The target was tubulin-specific chaperone A from Saccharomycetales, a helical protein that holds β-tubulin during tubulin assembly.

Target sequence: MSPSPLQVKVSALKRLIKEEKLYQQEVSEQEQYVNKMKESNADEYEIKKQVEVLEESKRMVPQVTKKIGEHREALKSFLETYSGDEDLTAAKELLV

Starting minibinder, 74 residues: SNESPAGRRDRKARLAAEIMRLQAELGEAEDKLREAQRKAKEKAIPNSYDATRAKRAVGRVELKLIDAIVAYFD

Backbone model:
């Protein structure tokens, strides 16, 4: 059974929102870990490696946030011309 | 949209192939993550550099897969 376009858009947007939260949480945890390394005088090379990973993770957050905005706009436009009988509750909650 | 039936079939075929390729790529990235996590656990390395990098690679493929799936069903 194929999912409908509505179901796919709702599921994708929910997934992206979850991913944004997970990336934000990982950035926070990596920041704390880097701080702990510095406080314990860990090897400078190892600190530099962890900072590189932290910065990569930080760059992912705005990319996911931008995708969320794009997917919200696509869902909003889709609903403006929607004429089916599917339950729109989840979709409308995502656009609040 | 004004997409022709032939154009729609061609687009869906290209997206289906891309989804299959991304699913394979995801499997490979997930295998690398699992192995890196196993090694980090064996060596008791918290916040393993390799495991974290592998997790990012999985995430990047997942984002591409989400876009492809949404486009396929448009």
């Amino acid at each position: 059974m194929s999912p409908s376009p509505l179901q796919v858009k709702v599921s994708a947007l929910k997934r992206l929102i979850k991913e944004e939260k997970l990336y934000q949480q990982e950035v926070s945890e990596q920041e704390q870990y880097v701080n702990k390394m510095k406080e314990s005088n860990a090897d400078e090379y190892e600190i530099k490696k962890q900072v590189e990973v932290l910065e990569e993770s930080k760059r992912m957050v705005p990319q996911v946030t931008k995708k969320i905005g794009e997917h919200r706009e696509a869902l909003k436009s889709f609903l403006e011309t929607y004429s089916g009988d599917e339950d729109l509750t989840a979709a409308k909650e995502l656009l609040v | 949209s004004n997409e022709s039936p032939a154009g729609r079939r061609d687009r869906k075929a290209r997206l289906a192939a891309e989804i299959m390729r991304l699913q394979a790529e995801l499997g490979e990235a997930e295998d690398k993550l699992r192995e890196a996590q196993r090694k980090a656990k064996e060596k008791a390395i918290p916040n393993s550099y390799d495991a974290t990098r592998a997790k990012r690679a999985v995430g990047r493929v997942e984002l591409k897969l989400i876009d492809a799936i949404v486009a396929y069903f448009d």

The site ran mostly along the target's helices, mixing nonpolar residues (V8, A12, L16, V53, M60, V64) with basic ones (K9, R15, K67) and acidic ones (E19, E26, E29, E56). The binder faced it with its second helix and the loop residues at either end. All structures and outcomes here were computed by a predictive model, and none was measured.

## Variant D74I

According to the structural model, D74I greatly decreased binding relative to the starting design. The binder's last residue, D74, had formed a salt bridge with target K9, which isoleucine only grazed. Binder V70 also lost contact with target V8, and the distant salt bridges from binder R53 and K55 to target E56 and E26 disappeared. The terminal charge pair may have helped seat the whole helix.

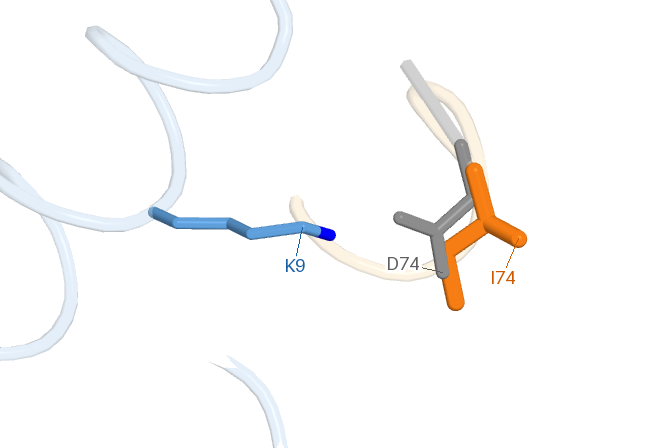
D74I beside target K9, with the old side chain gray, the new one orange and target residues blue. Throughout, dashed lines are the polar contacts of just the one model drawn; some don't hold up in repeat predictions, and the text doesn't count them.

## Variant D67M

Placing D67M in the binder sharply weakened predicted binding. In the second helix, D67 had rested against target K67, paired with its charge and hydrogen-bonded to target H71. Methionine could not be placed reliably, so its contacts were unknown, but losing those polar interactions was a plausible cause.

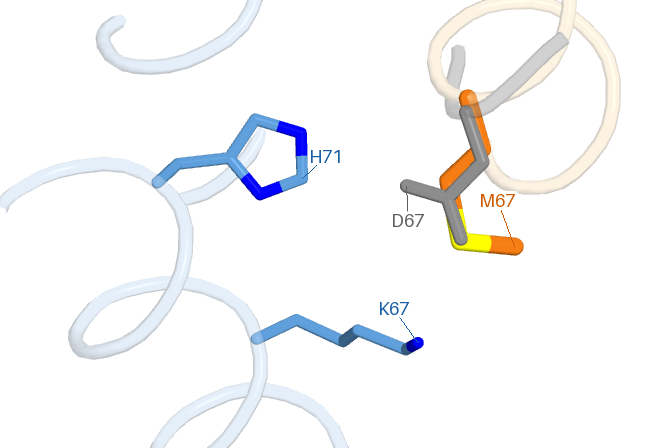
D67M with target K67 and H71.

## Variant I66F

Modelled engagement of the target by the I66F variant fell steeply. Binder I66 had nestled among target A12, R15 and L16, whereas the model gave no dependable arrangement for phenylalanine. The ring may have been too large for that space.

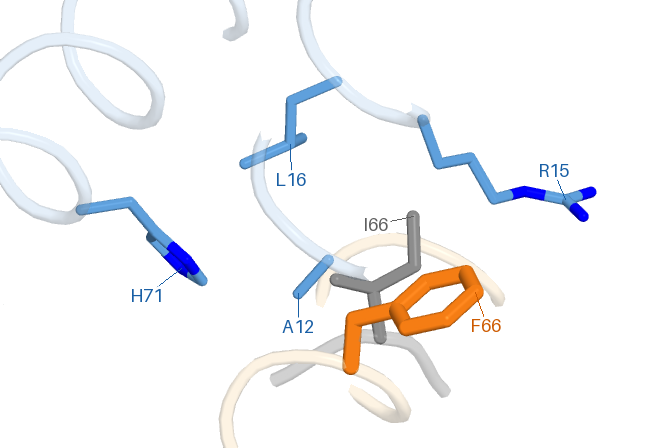
I66F with target A12, R15, L16 and H71.

## Variant D67Y

Variant D67Y had far lower predicted affinity than the running best, still the starting design. The tyrosine's position was uncertain. Like methionine, it was larger than aspartate and uncharged, suggesting that target K67 and H71 were better matched by a small acid.

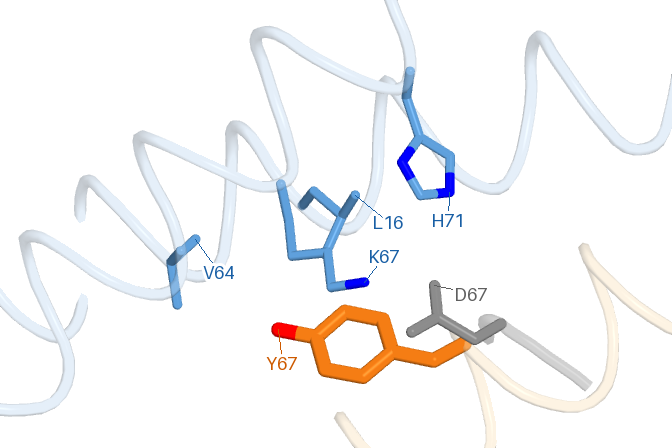
D67Y with target L16, V64, K67 and H71.

## Variant E62R

Under E62R, computed affinity held about steady. Binder E62 had formed a salt bridge with target R15 while lying near the like charge of target E19. Arginine gave up the bridge and sat near R15, another like charge. With both signs nearby, perhaps neither residue was ideally matched. E62 was retained.

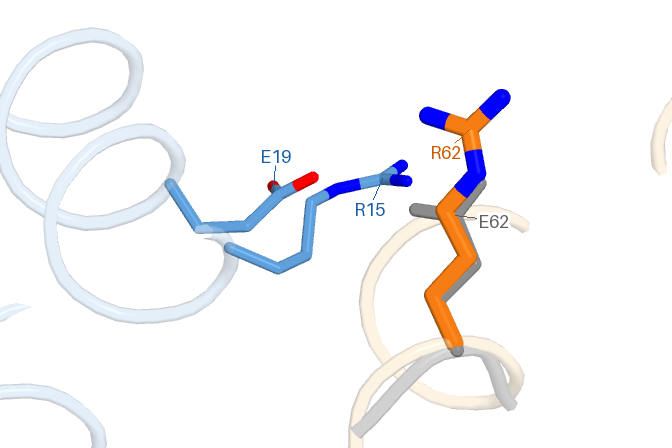
E62R with target R15 and E19.

## Variant Y49D

Once Y49D was in the sequence, expected affinity was lower. Early in the second helix, binder Y49 had lain against target K49 and V53, and aspartate traded those contacts for a hydrogen bond to target Q50. Binder R56 also left target Y23 and E26 for a salt bridge with target E56. The short side chain probably covered too little surface.

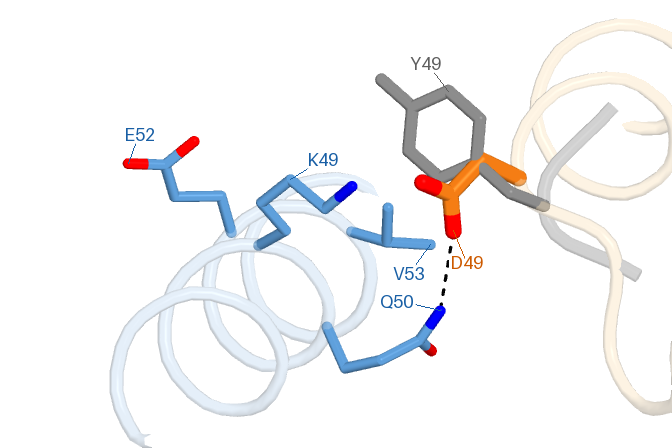
Y49D with target K49, Q50, E52 and V53.

## Variant V70M

The model indicated that V70M greatly decreased binding. Binder V70 had touched target V8, and methionine extended to target K9, A12 and H71 as well. However, binder D67 lost its hydrogen bond to H71. Despite its broader contact, the longer side chain may have crowded this part of the interface.

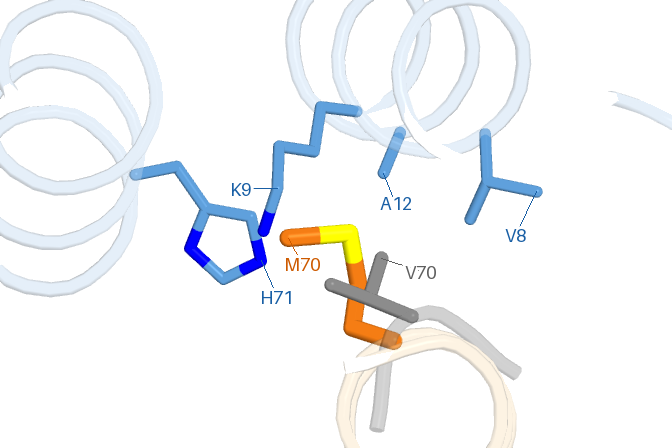
V70M with target V8, K9, A12 and H71.

## Variant F73A

The replacement F73A left predicted binding essentially as it was. Near the helix's end, binder F73 had contacted target P3 and V8, while alanine kept only V8. The ring's contact with the target's N-terminal loop therefore seemed dispensable. The starting design remained the running best.

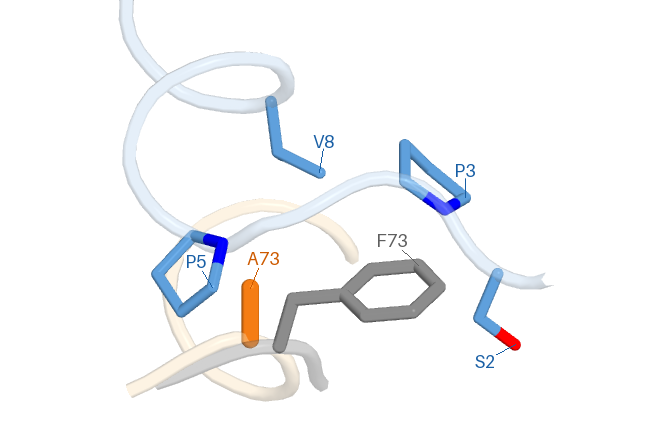
F73A with target S2, P3, P5 and V8.

## Variant R56L

Predicted engagement of the target by the R56L variant intensified. Binder R56 had leaned on target Y23, with a salt bridge to E26 and a hydrogen bond to S57. Leucine gave up both polar links but fitted against target Y23, E56, S57 and M60, and binder L63 also gained contact with M60. Compact nonpolar packing apparently outweighed the lost bonds, which face competition from water when exposed. R56L was carried forward in the new running best.

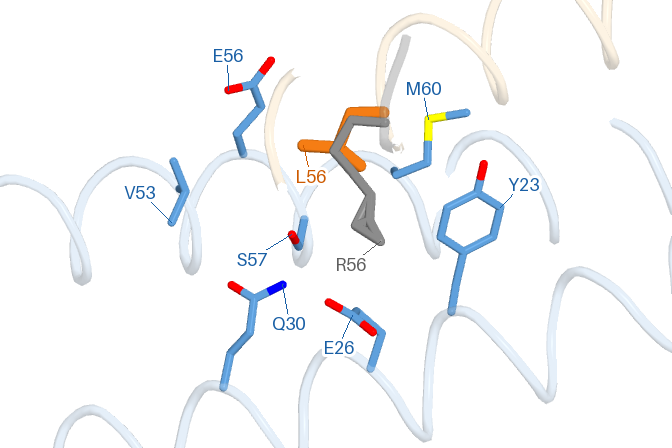
R56L among target residues including Y23, E26, E56, S57 and M60.

## Variant R60Y

Variant R60Y had computed affinity similar to the running best and was not kept. Both side chains lay against target M60 from the middle of the binder helix. An aromatic ring and arginine's hydrocarbon stem may have covered that methionine comparably well.

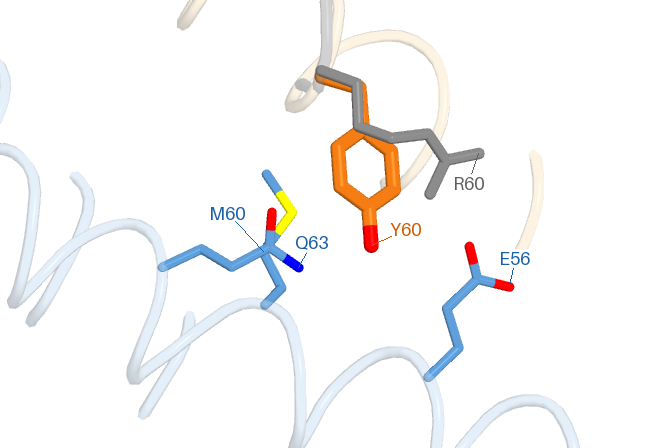
R60Y with target E56, M60 and Q63.

## Variant N47R

Under N47R, predicted affinity went up. In the loop before the second helix, binder N47 had contacted target Y33 and made a backbone hydrogen bond to target Q50. Arginine preserved both and added salt bridges to target E26 and E29. Reaching this acidic patch probably explained the gain, even though binder L63 lost contact with target M60. N47R joined R56L in the running best.

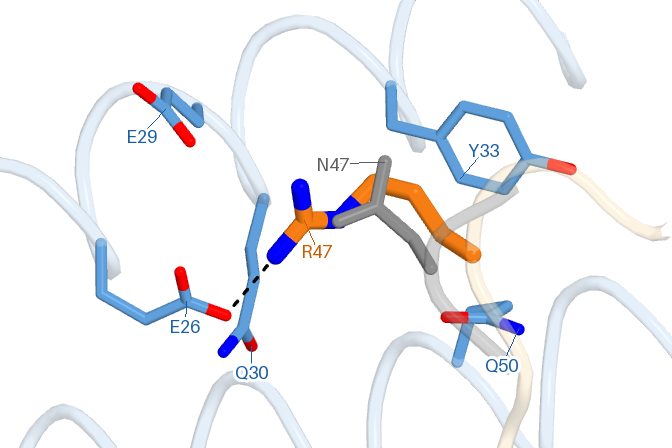
N47R with target E26, E29, Q30, Y33 and Q50.

## Variant L63F

With L63F in the sequence, expected affinity was about unchanged. Binder L63 had touched target V64 and K67, and phenylalanine additionally reached target L16, E19, Y23 and M60. Binder I66 lost its own contact with L16, which may have offset the extra coverage. Leucine stayed.

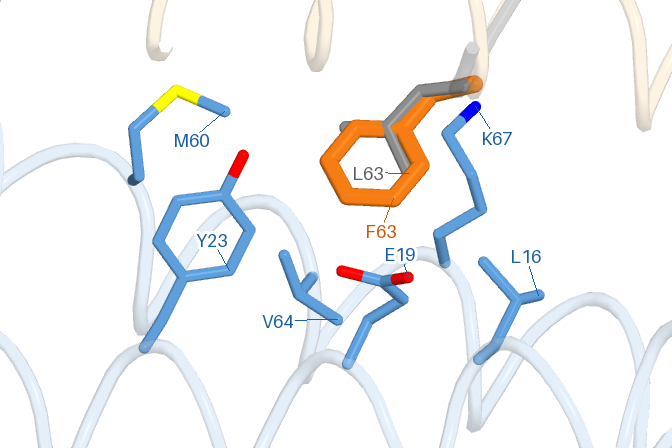
L63F with target L16, E19, Y23, M60, V64 and K67.

## Variant L56V

According to the model, L56V decreased binding. In the running best, binder L56 lay against target E56 and S57, whereas valine met S57 and M60. Binder L63 also gained target M60 and lost K67. Valine's shorter reach or its lower preference for helices could have been responsible.

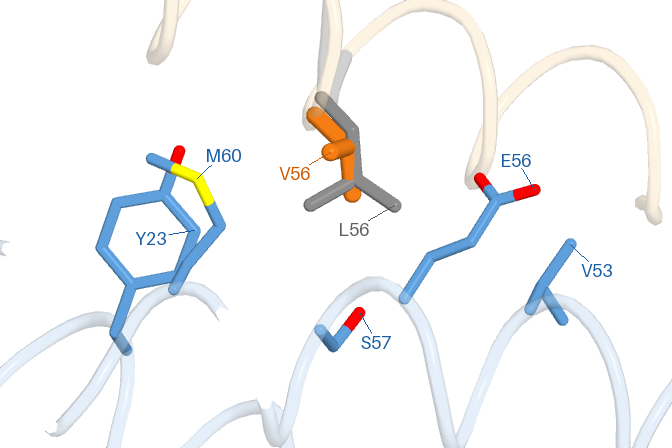
L56V with target Y23, V53, E56, S57 and M60.

## Variant L63K

Introducing L63K into the binder weakened modelled binding. Lysine kept contact with target K67 and gained a salt bridge to target E19 and a hydrogen bond to Y23. It lost target V64, however, and binder V70 parted from target H71. Since leucine and phenylalanine both reached V64, nonpolar contact there seemed more valuable than new polar bonds.

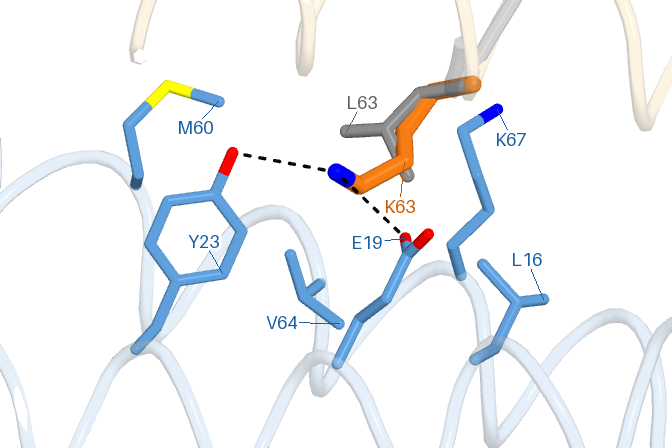
L63K with target L16, E19, Y23, M60, V64 and K67.

## Variant V70I

Computed engagement of the target by the V70I variant waned sharply. Binder V70 had contacted target V8 and H71 in the running best; isoleucine met A12 and H71 instead. Farther away, binder Y49 gained a hydrogen bond to target E52. These small shifts did not fully explain so large a drop, although together with V70M it suggested little room beyond valine.

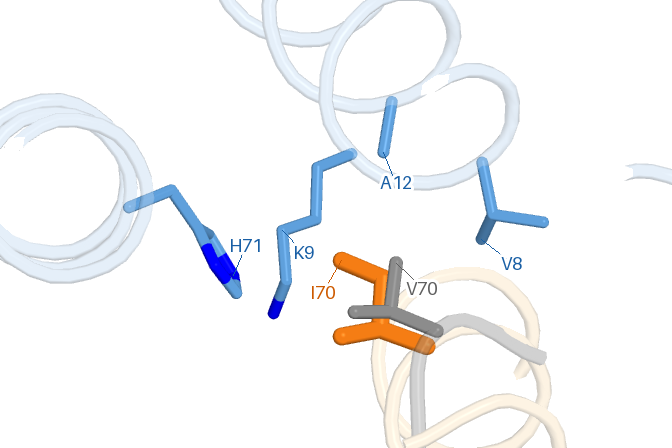
V70I with target V8, K9, A12 and H71.

## Variant Y49E

Variant Y49E roughly matched the running best in predicted affinity. Glutamate kept tyrosine's contacts with target K49 and V53 and hydrogen-bonded to Q50, though it approached the like charge of target E46. Binder R53 gained a salt bridge to target E52 and contact with E56, while binder L56 reached target M60. Being longer than aspartate probably let glutamate preserve the packing. Y49 was retained.

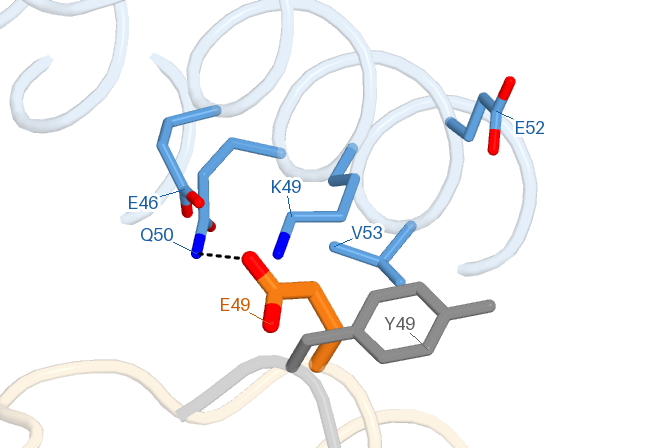
Y49E with target E46, K49, Q50, E52 and V53.

## Variant I69K

Once I69K was in place, predicted affinity was essentially unchanged. Both isoleucine and lysine only brushed target V8, consistent with a helix position at the margin of the interface. The replacement was not carried forward.

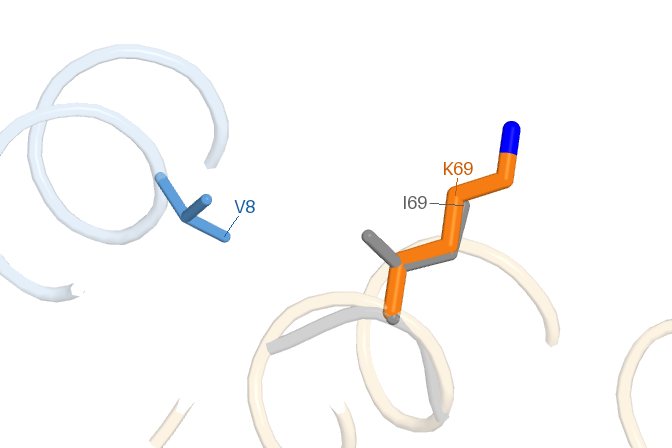
I69K with target V8.

## The final design

The best design overall combined N47R and R56L, and its predicted binding was far better than that of the start, with a confidently modelled interface.

Final sequence: SNESPAGRRDRKARLAAEIMRLQAELGEAEDKLREAQRKAKEKAIPRSYDATRAKLAVGRVELKLIDAIVAYFD

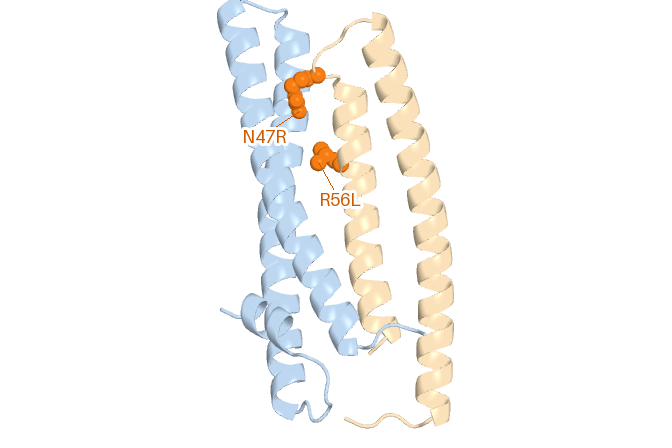
The final complex, with the target pale blue, the binder pale orange and the side chains from N47R and R56L as orange spheres.

## What the predictions favored

At the loop end of the interface, the predictions favored arginine at binder position 47, reaching target E26 and E29, and leucine over arginine or valine at 56. Binder position 49 suited a side chain long enough to cover target K49 and V53, and position 63 a nonpolar one against target V64.

The binder's C-terminal stretch held the most sensitive positions. There the predictions favored isoleucine at 66 against target A12 and L16, valine at 70 against target V8, and aspartates at 67 and 74 paired with target K67 and K9. Binder positions 60, 62, 69 and 73 each tolerated the one replacement tried.

The predictions argued against enlarging binder residues 66 or 70, exchanging the acids at 67 or 74 for bulky uncharged residues, and placing aspartate at 49 or lysine at 63. Added contacts alone were a poor guide to predicted affinity, especially when neighboring residues lost theirs.